# Fitting a minibinder to a helical face of FliJ

Helices offer few deep pockets, so a binder must bury nonpolar surface on a shallow face while accommodating the charges around it. On the flagellar protein FliJ from Hypericibacter, the site combined alanines and larger hydrophobic residues with a border of glutamates and arginines.

Target sequence: MSALDQLVRLHRWRLEEERRKMAELQRLAERLTDQIKTLDESLEREAVAVKENKTLEMARAFAAFADLARLRREKLARSQTDVNLRIEQARESVLETYRELEKYEQAHKTREDRKQADIRRRERIREDEIGMDLHRRRR

Starting binder, 67 residues: MSALDRLPPEARELVRETLEFLFDNDSPYPGAFFALLVRLFAGEPGALERAREFLEAREEEVERRRR

Predicted starting complex, target first:
Amino acid sequence: MSALDQLVRLHRWRLEEERRKMAELQRLAERLTDQIKTLDESLEREAVAVKENKTLEMARAFAAFADLARLRREKLARSQTDVNLRIEQARESVLETYRELEKYEQAHKTREDRKQADIRRRERIREDEIGMDLHRRRR
Amino acid sequence: MSALDRLPPEARELVRETLEFLFDNDSPYPGAFFALLVRLFAGEPGALERAREFLEAREEEVERRRR
């Protein structure tokens, strides 16, 4: 196995690993978006319940619920920002690895084409030599 | 003064723990706990014990889901 073969295989493996990591981050971003949506829906639902039944205990319960929900929402938003930055970094890494892989694949193809052309050239030389020997012997 | 400060210390910590657990585990049950929270602020007898049972049940369900 040539050095070019090894480089192509290495970069294919790296590309697959980097794509898998990016997909994992994208799934995490989707979960964070869903969690924020669920949290906002819960806040809205209980806010409606308080408006429909305005008692002191309902107002106090909602205030406590909302305080903790807003703290949680803030944590989710920070995580979302962090994950989005990591996705952009992963995207750039995937693009870089893909470009390197294309370069090694093209080099491999060029080397293989030259090898086959050389093989055909050597076969023509051998055929010419056989033909000259046959011609010489008839003489 | 935060609304939680109106609760006895034991109830206050249970409420914080329960809501944080439900939010952390993306549970559909924050609304179900809200009814118990209202009863805690109303001073209903047995509300604290029911809130503890609620948290324990949710913890068991989440653990079974994660295996």

All structures and binding outcomes here were computed, and none came from an assay.

## Helix 2 and the surface around target Ala61

The F41L candidate was set against the starting design, and its predicted binding was far inferior. Binder Phe41 had covered target Ala61 and Ala64 and touched Glu57 and Arg60. With leucine, no reliable complex emerged, suggesting that this shallow patch needed the broad ring.

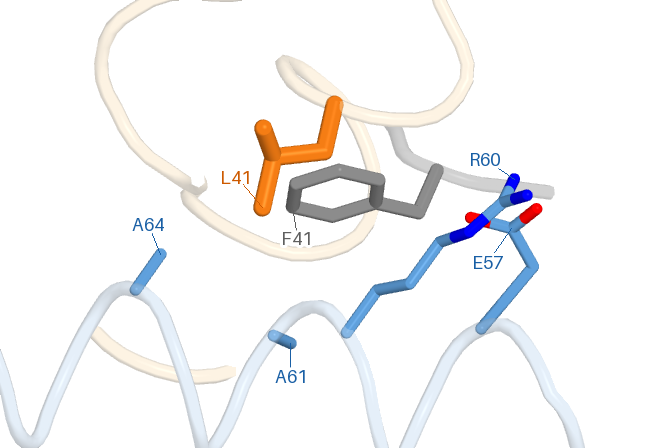
F41L beside target Glu57, Arg60, Ala61 and Ala64, with the old side chain gray, the new one orange and target residues blue. Each close-up shows one of several predicted models, with close polar atoms joined by dashes; the text goes by what most predictions agree on, which may be fewer bonds.

Against the starting design, P30L won on predicted affinity and became the current lead. Binder Pro30 had rested on target Phe65, whereas leucine only grazed Phe65 and Ser42. Those contacts did not explain the gain.

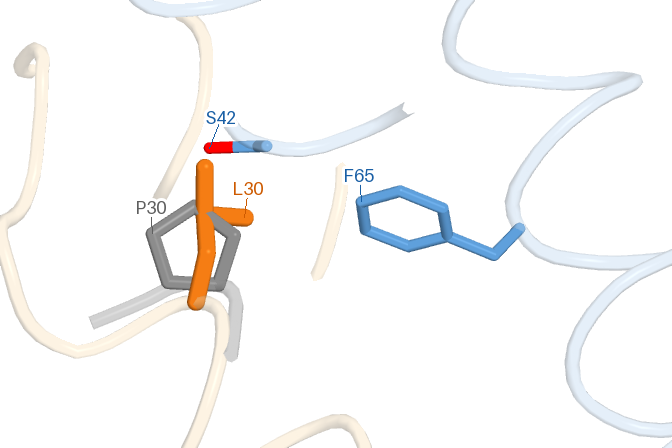
P30L with target Ser42 and Phe65.

The computed verdict on R16K/L37A/F41D was sharply reduced binding. Binder Arg16 had lain against target Leu68, and Leu37 against Ala61. No dependable pose remained. Replacing the Phe41 ring with a charge was a plausible cause, though it was not isolated.

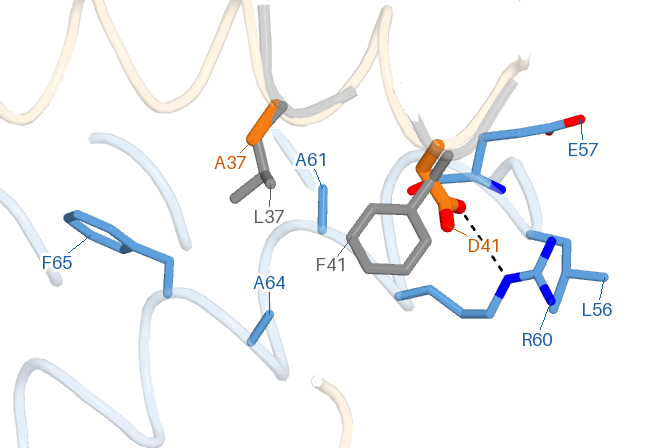
F41D and L37A near target Arg60, Ala61, Ala64 and Phe65.

With R6D/F34H/F41V, binding was likely to be much poorer. The mutations reversed the binder's charge near target Arg60, made the ring over Met58 and Phe62 polar, and shrank position 41. The placement became uncertain, much as with F41L alone.

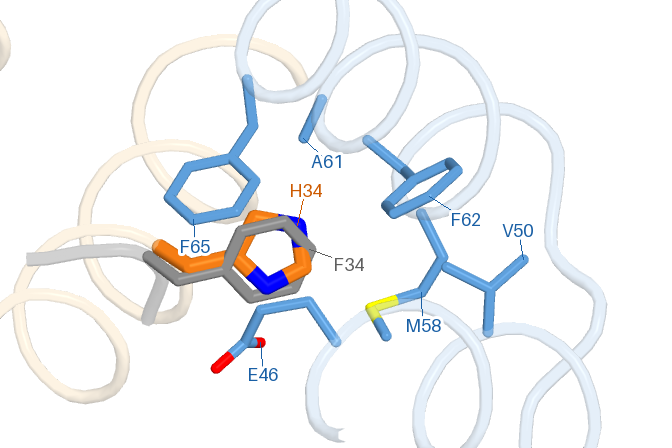
F34H near target Glu46, Met58, Phe62 and Phe65.

Set against the current lead, D24I/L37M/V38D showed far inferior predicted binding and no convincing pose. Binder Asp24 had formed a salt bridge with target Arg72, which isoleucine could not make. Aspartate at 38 brought a charge to where valine had touched target Glu57, Met58 and Ala61. Either could have hurt, as could the methionine.

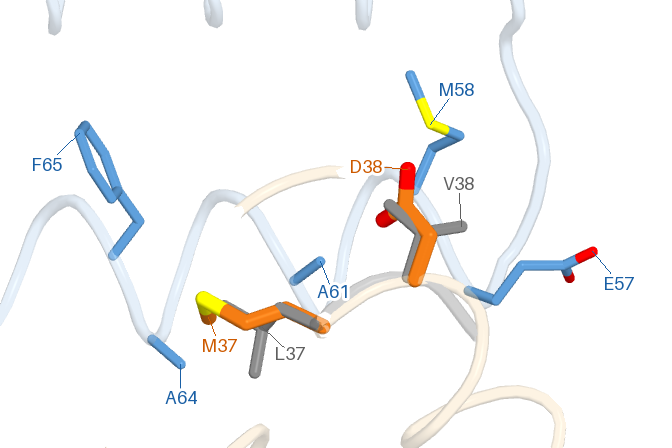
V38D and L37M laid onto the earlier design's pose, near target Glu57, Met58, Ala61 and Phe65.

Against the current lead, F34N roughly tied on predicted affinity. Binder Phe34 had spanned target Glu46, Met58, Ala61, Phe62 and Phe65. Asparagine kept touching Glu46 and Phe65 and hydrogen-bonded to Glu46, which perhaps offset the lost packing.

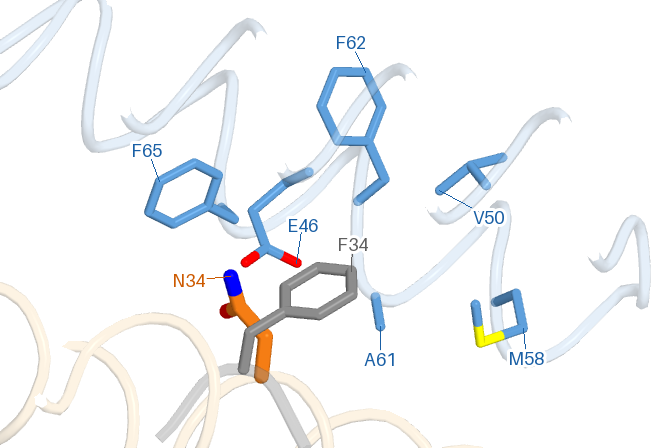
F34N with target Glu46, Met58, Ala61, Phe62 and Phe65.

The computed verdict on A32R was essentially unchanged binding. Neither alanine nor arginine at this binder position made steady contact with the target, which probably left room for the added bulk and charge.

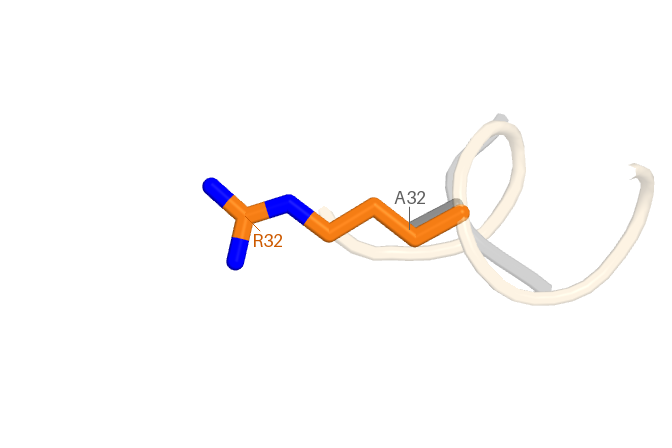
A32R, with no target residue close enough to draw.

## The N-terminal loop and the Phe65 region

With R6A, binding was likely to be comparable. Binder Arg6 had touched target Arg60 despite their like charges. Alanine kept a contact and removed the charge, so any repulsion had apparently cost little.

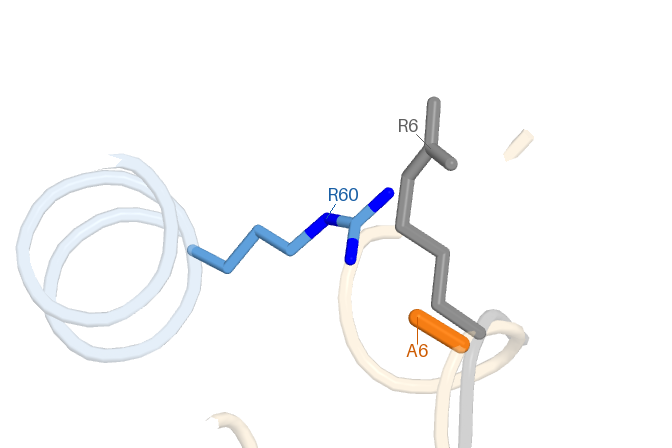
R6A with target Arg60.

When L4I/F23H/L30Q was compared with the current lead, its predicted binding was inferior. Binder Ile4 kept target Leu68 but lost Ala64. His23 left target Phe65, Leu68 and Ala69 and hydrogen-bonded to Arg72 and the Gln35 backbone. Binder Gln30 and Ser2 bonded to target Ser42 and Asp67, respectively. Together, the new polar contacts seemed not to repay the lost packing.

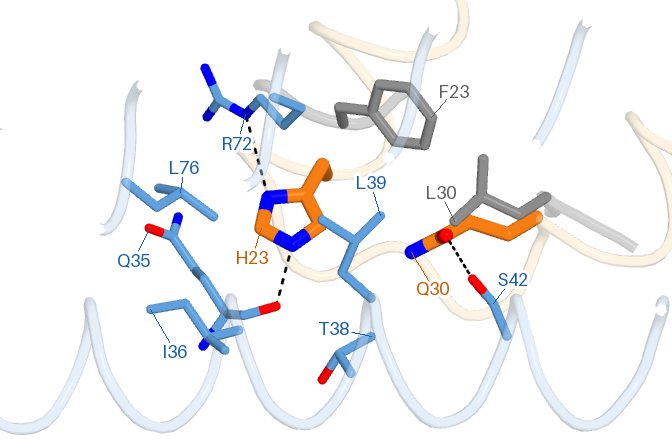
F23H and L30Q near target Gln35, Leu39, Ser42 and Arg72.

Against the current lead, F34G/F41N/A42L lost heavily on predicted affinity. It removed the binder rings flanking target Ala61 and enlarged the residue touching Glu57, leaving no credible pose. Glycine may also have weakened helix 2.

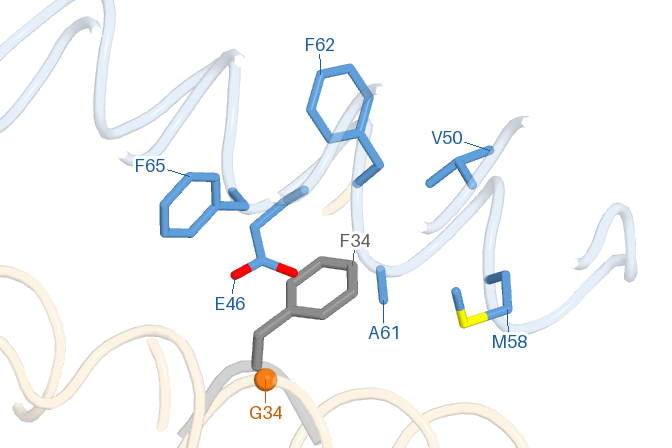
F34G laid onto the earlier design's pose, near target Met58, Ala61, Phe62 and Phe65.

The computed verdict on L37F was greatly reduced binding. Binder Leu37 had sat on target Ala61, and phenylalanine reached Ala64 and Phe65 as well. More contact did not mean a better fit, possibly because the ring crowded the space between the helices.

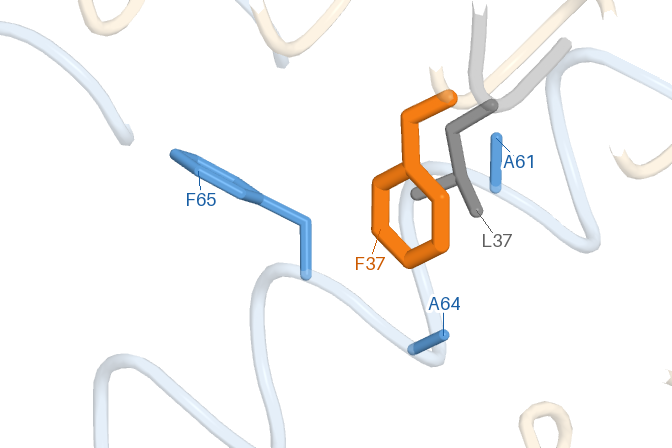
L37F with target Ala61, Ala64 and Phe65.

With L4Y, binding was likely to be poorer. Binder Leu4 had nestled against target Ala64 and Leu68, while tyrosine merely brushed Ala64. The larger ring apparently could not settle there.

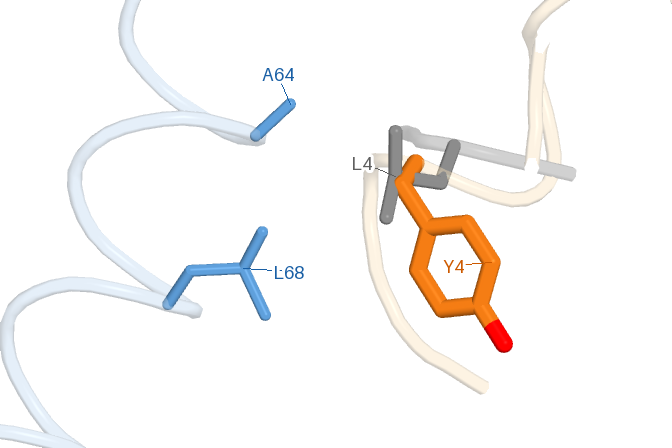
L4Y with target Ala64 and Leu68.

The L19F candidate was set against the current lead and showed superior predicted binding, so it was carried forward alongside P30L. Leu19, on binder helix 1, had touched target Phe65 and Leu68. Phenylalanine extended to Leu39, Ala69 and Arg72, probably filling that hydrophobic surface better. Binder Phe23 gave up target Leu68 and Ala69 and reached Thr38. Binder Glu20 gained a salt bridge to target Arg72, and Ser2 a hydrogen bond to Asp67.

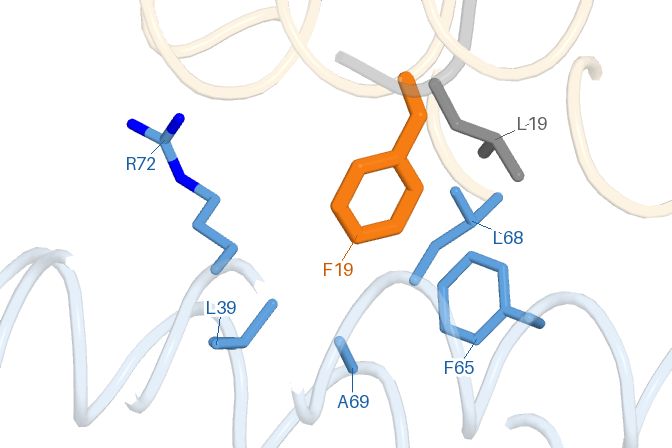
L19F with target Leu39, Phe65, Leu68, Ala69 and Arg72.

## Where helices 1 and 2 meet the target

Against the current lead, L37Y lost badly on predicted affinity. Tyrosine added target Ala64 to leucine's contacts with Ala61 and Phe65, but binder Phe23, Phe33 and Val38 lost touch with target Thr38, Phe65 and Ala61, respectively. As with L37F, a ring seemed too bulky here.

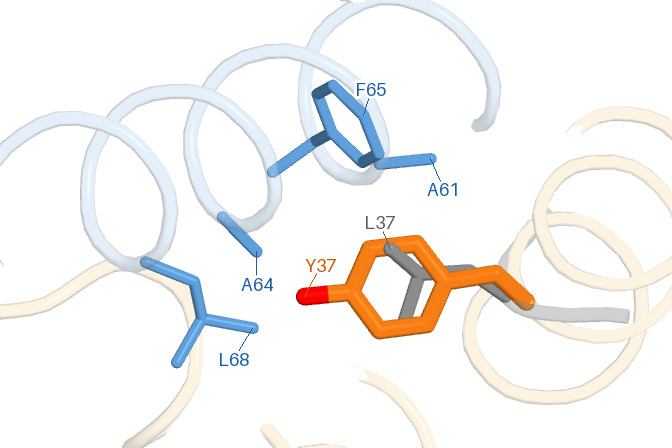
L37Y with target Ala61, Ala64, Phe65 and Leu68.

The computed verdict on F23I/F34K/V38N was much weaker binding. Binder Ile23 kept only target Leu39. Lys34 made a salt bridge to target Glu46 but abandoned the hydrophobic surface around Phe62, and Asn38 scarcely reached Glu57 and Ala61. The new ion pair apparently could not cover these combined losses.

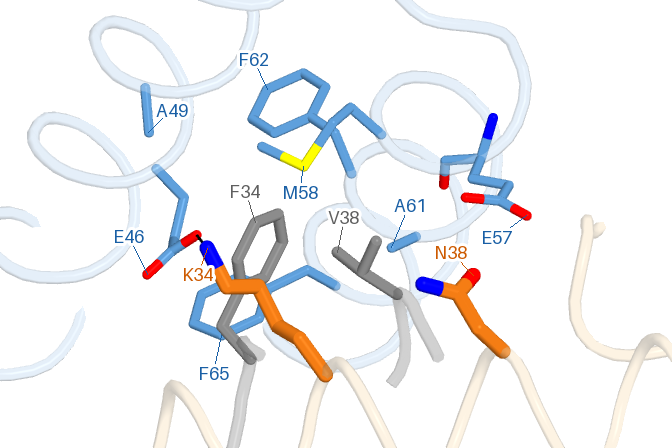
F34K and V38N near target Glu46, Glu57, Met58, Ala61 and Phe62.

With F23Y, binding was likely to be comparable. The binder's ring stayed on target Leu39 and Arg72, losing Thr38 but hydrogen-bonding to Ser42. This looked like an even trade.

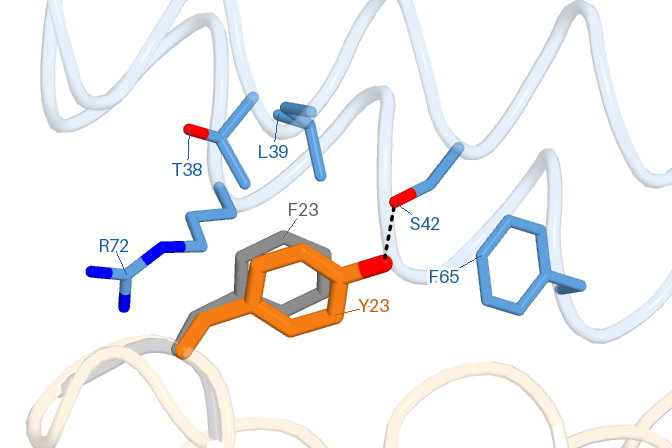
F23Y with target Thr38, Leu39, Ser42 and Arg72.

Set against the current lead, L30V/A35K/R50A had superior predicted binding and replaced it. Binder Leu30 had by then only skimmed target Thr38, Ser42, Arg45 and Glu46. Valine settled on Phe65, and binder Phe23 gained target Ser42 and Phe65. Binder positions 35 and 50 had no steady target contact before or after. Valine was the most direct explanation, but its contribution was not isolated.

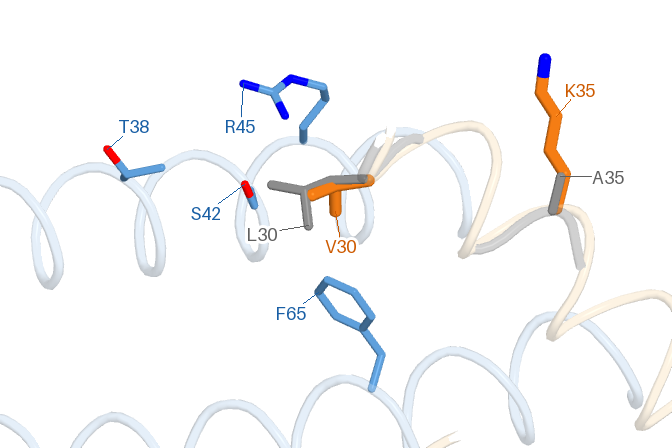
L30V and A35K, with target Thr38, Ser42, Arg45 and Phe65.

Against the current lead, F19Y about tied on predicted affinity and was not kept. Tyrosine held target Phe65, Leu68, Ala69 and Arg72 but lost Leu39, while binder Phe23 slipped off target Ser42 and Phe65. Keeping an aromatic ring at 19 apparently sufficed.

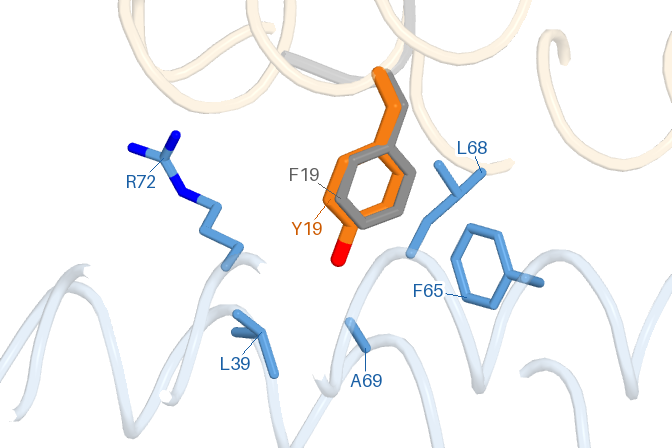
F19Y with target Leu39, Phe65, Leu68, Ala69 and Arg72.

The computed verdict on L37F/F41D/A42I was severely reduced binding. Binder Phe37 traded target Phe65 for Ala64, and Ile42 stayed on Glu57. Asp41 formed a salt bridge with target Arg60 but uncovered Ala61 and Ala64. The result agreed with the earlier single mutations at 37 and 41.

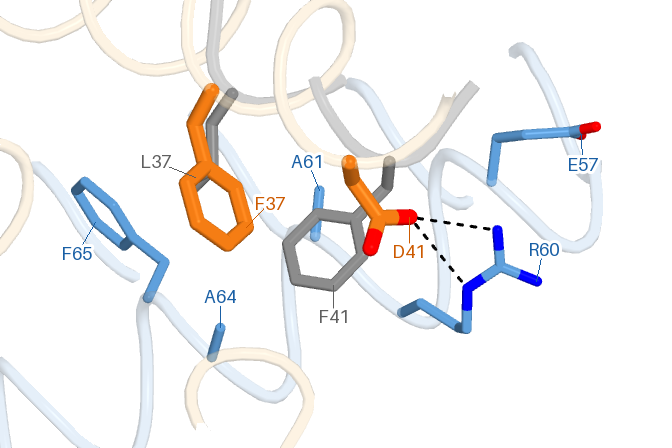
F41D and L37F near target Arg60, Ala61, Ala64 and Phe65.

## The whole interface

The best design carried L19F/P30V/A35K/R50A. It was predicted to bind far better than the start, with a confidently modelled interface.

Final sequence: MSALDRLPPEARELVRETFEFLFDNDSPYVGAFFKLLVRLFAGEPGALEAAREFLEAREEEVERRRR

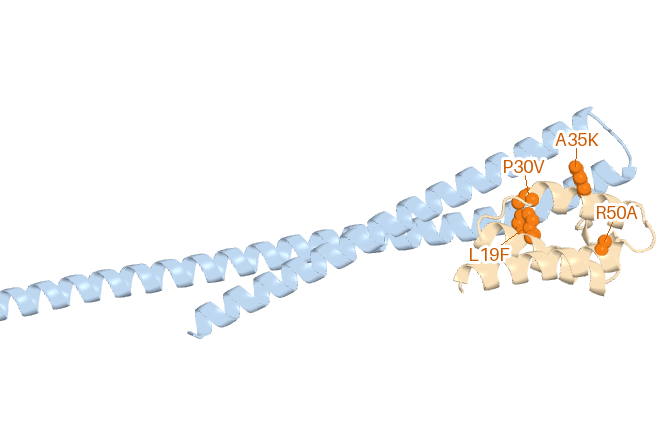
The final complex, with the target pale blue, the binder pale orange and side chains changed from the start as orange spheres.

The predictions favored nonpolar cover of target Ala61, Ala64, Phe65 and Leu68, with side chains sized to each spot. On the binder, that meant phenylalanine at 41, phenylalanine or tyrosine at 19 and 23, and leucine at 4 and 37. Valine suited 30 and 38, though its role at either was never isolated. Position 34 accepted asparagine as well as phenylalanine, and 6 and 32 tolerated the changes tried. At the edge, binder Glu20 and Asp24 paired with target Arg72, although their value was not tested separately.

The predictions argued against shrinking binder Phe41, putting rings at 37 or tyrosine at 4, and giving up several hydrophobic contacts at once for hydrogen bonds or salt bridges.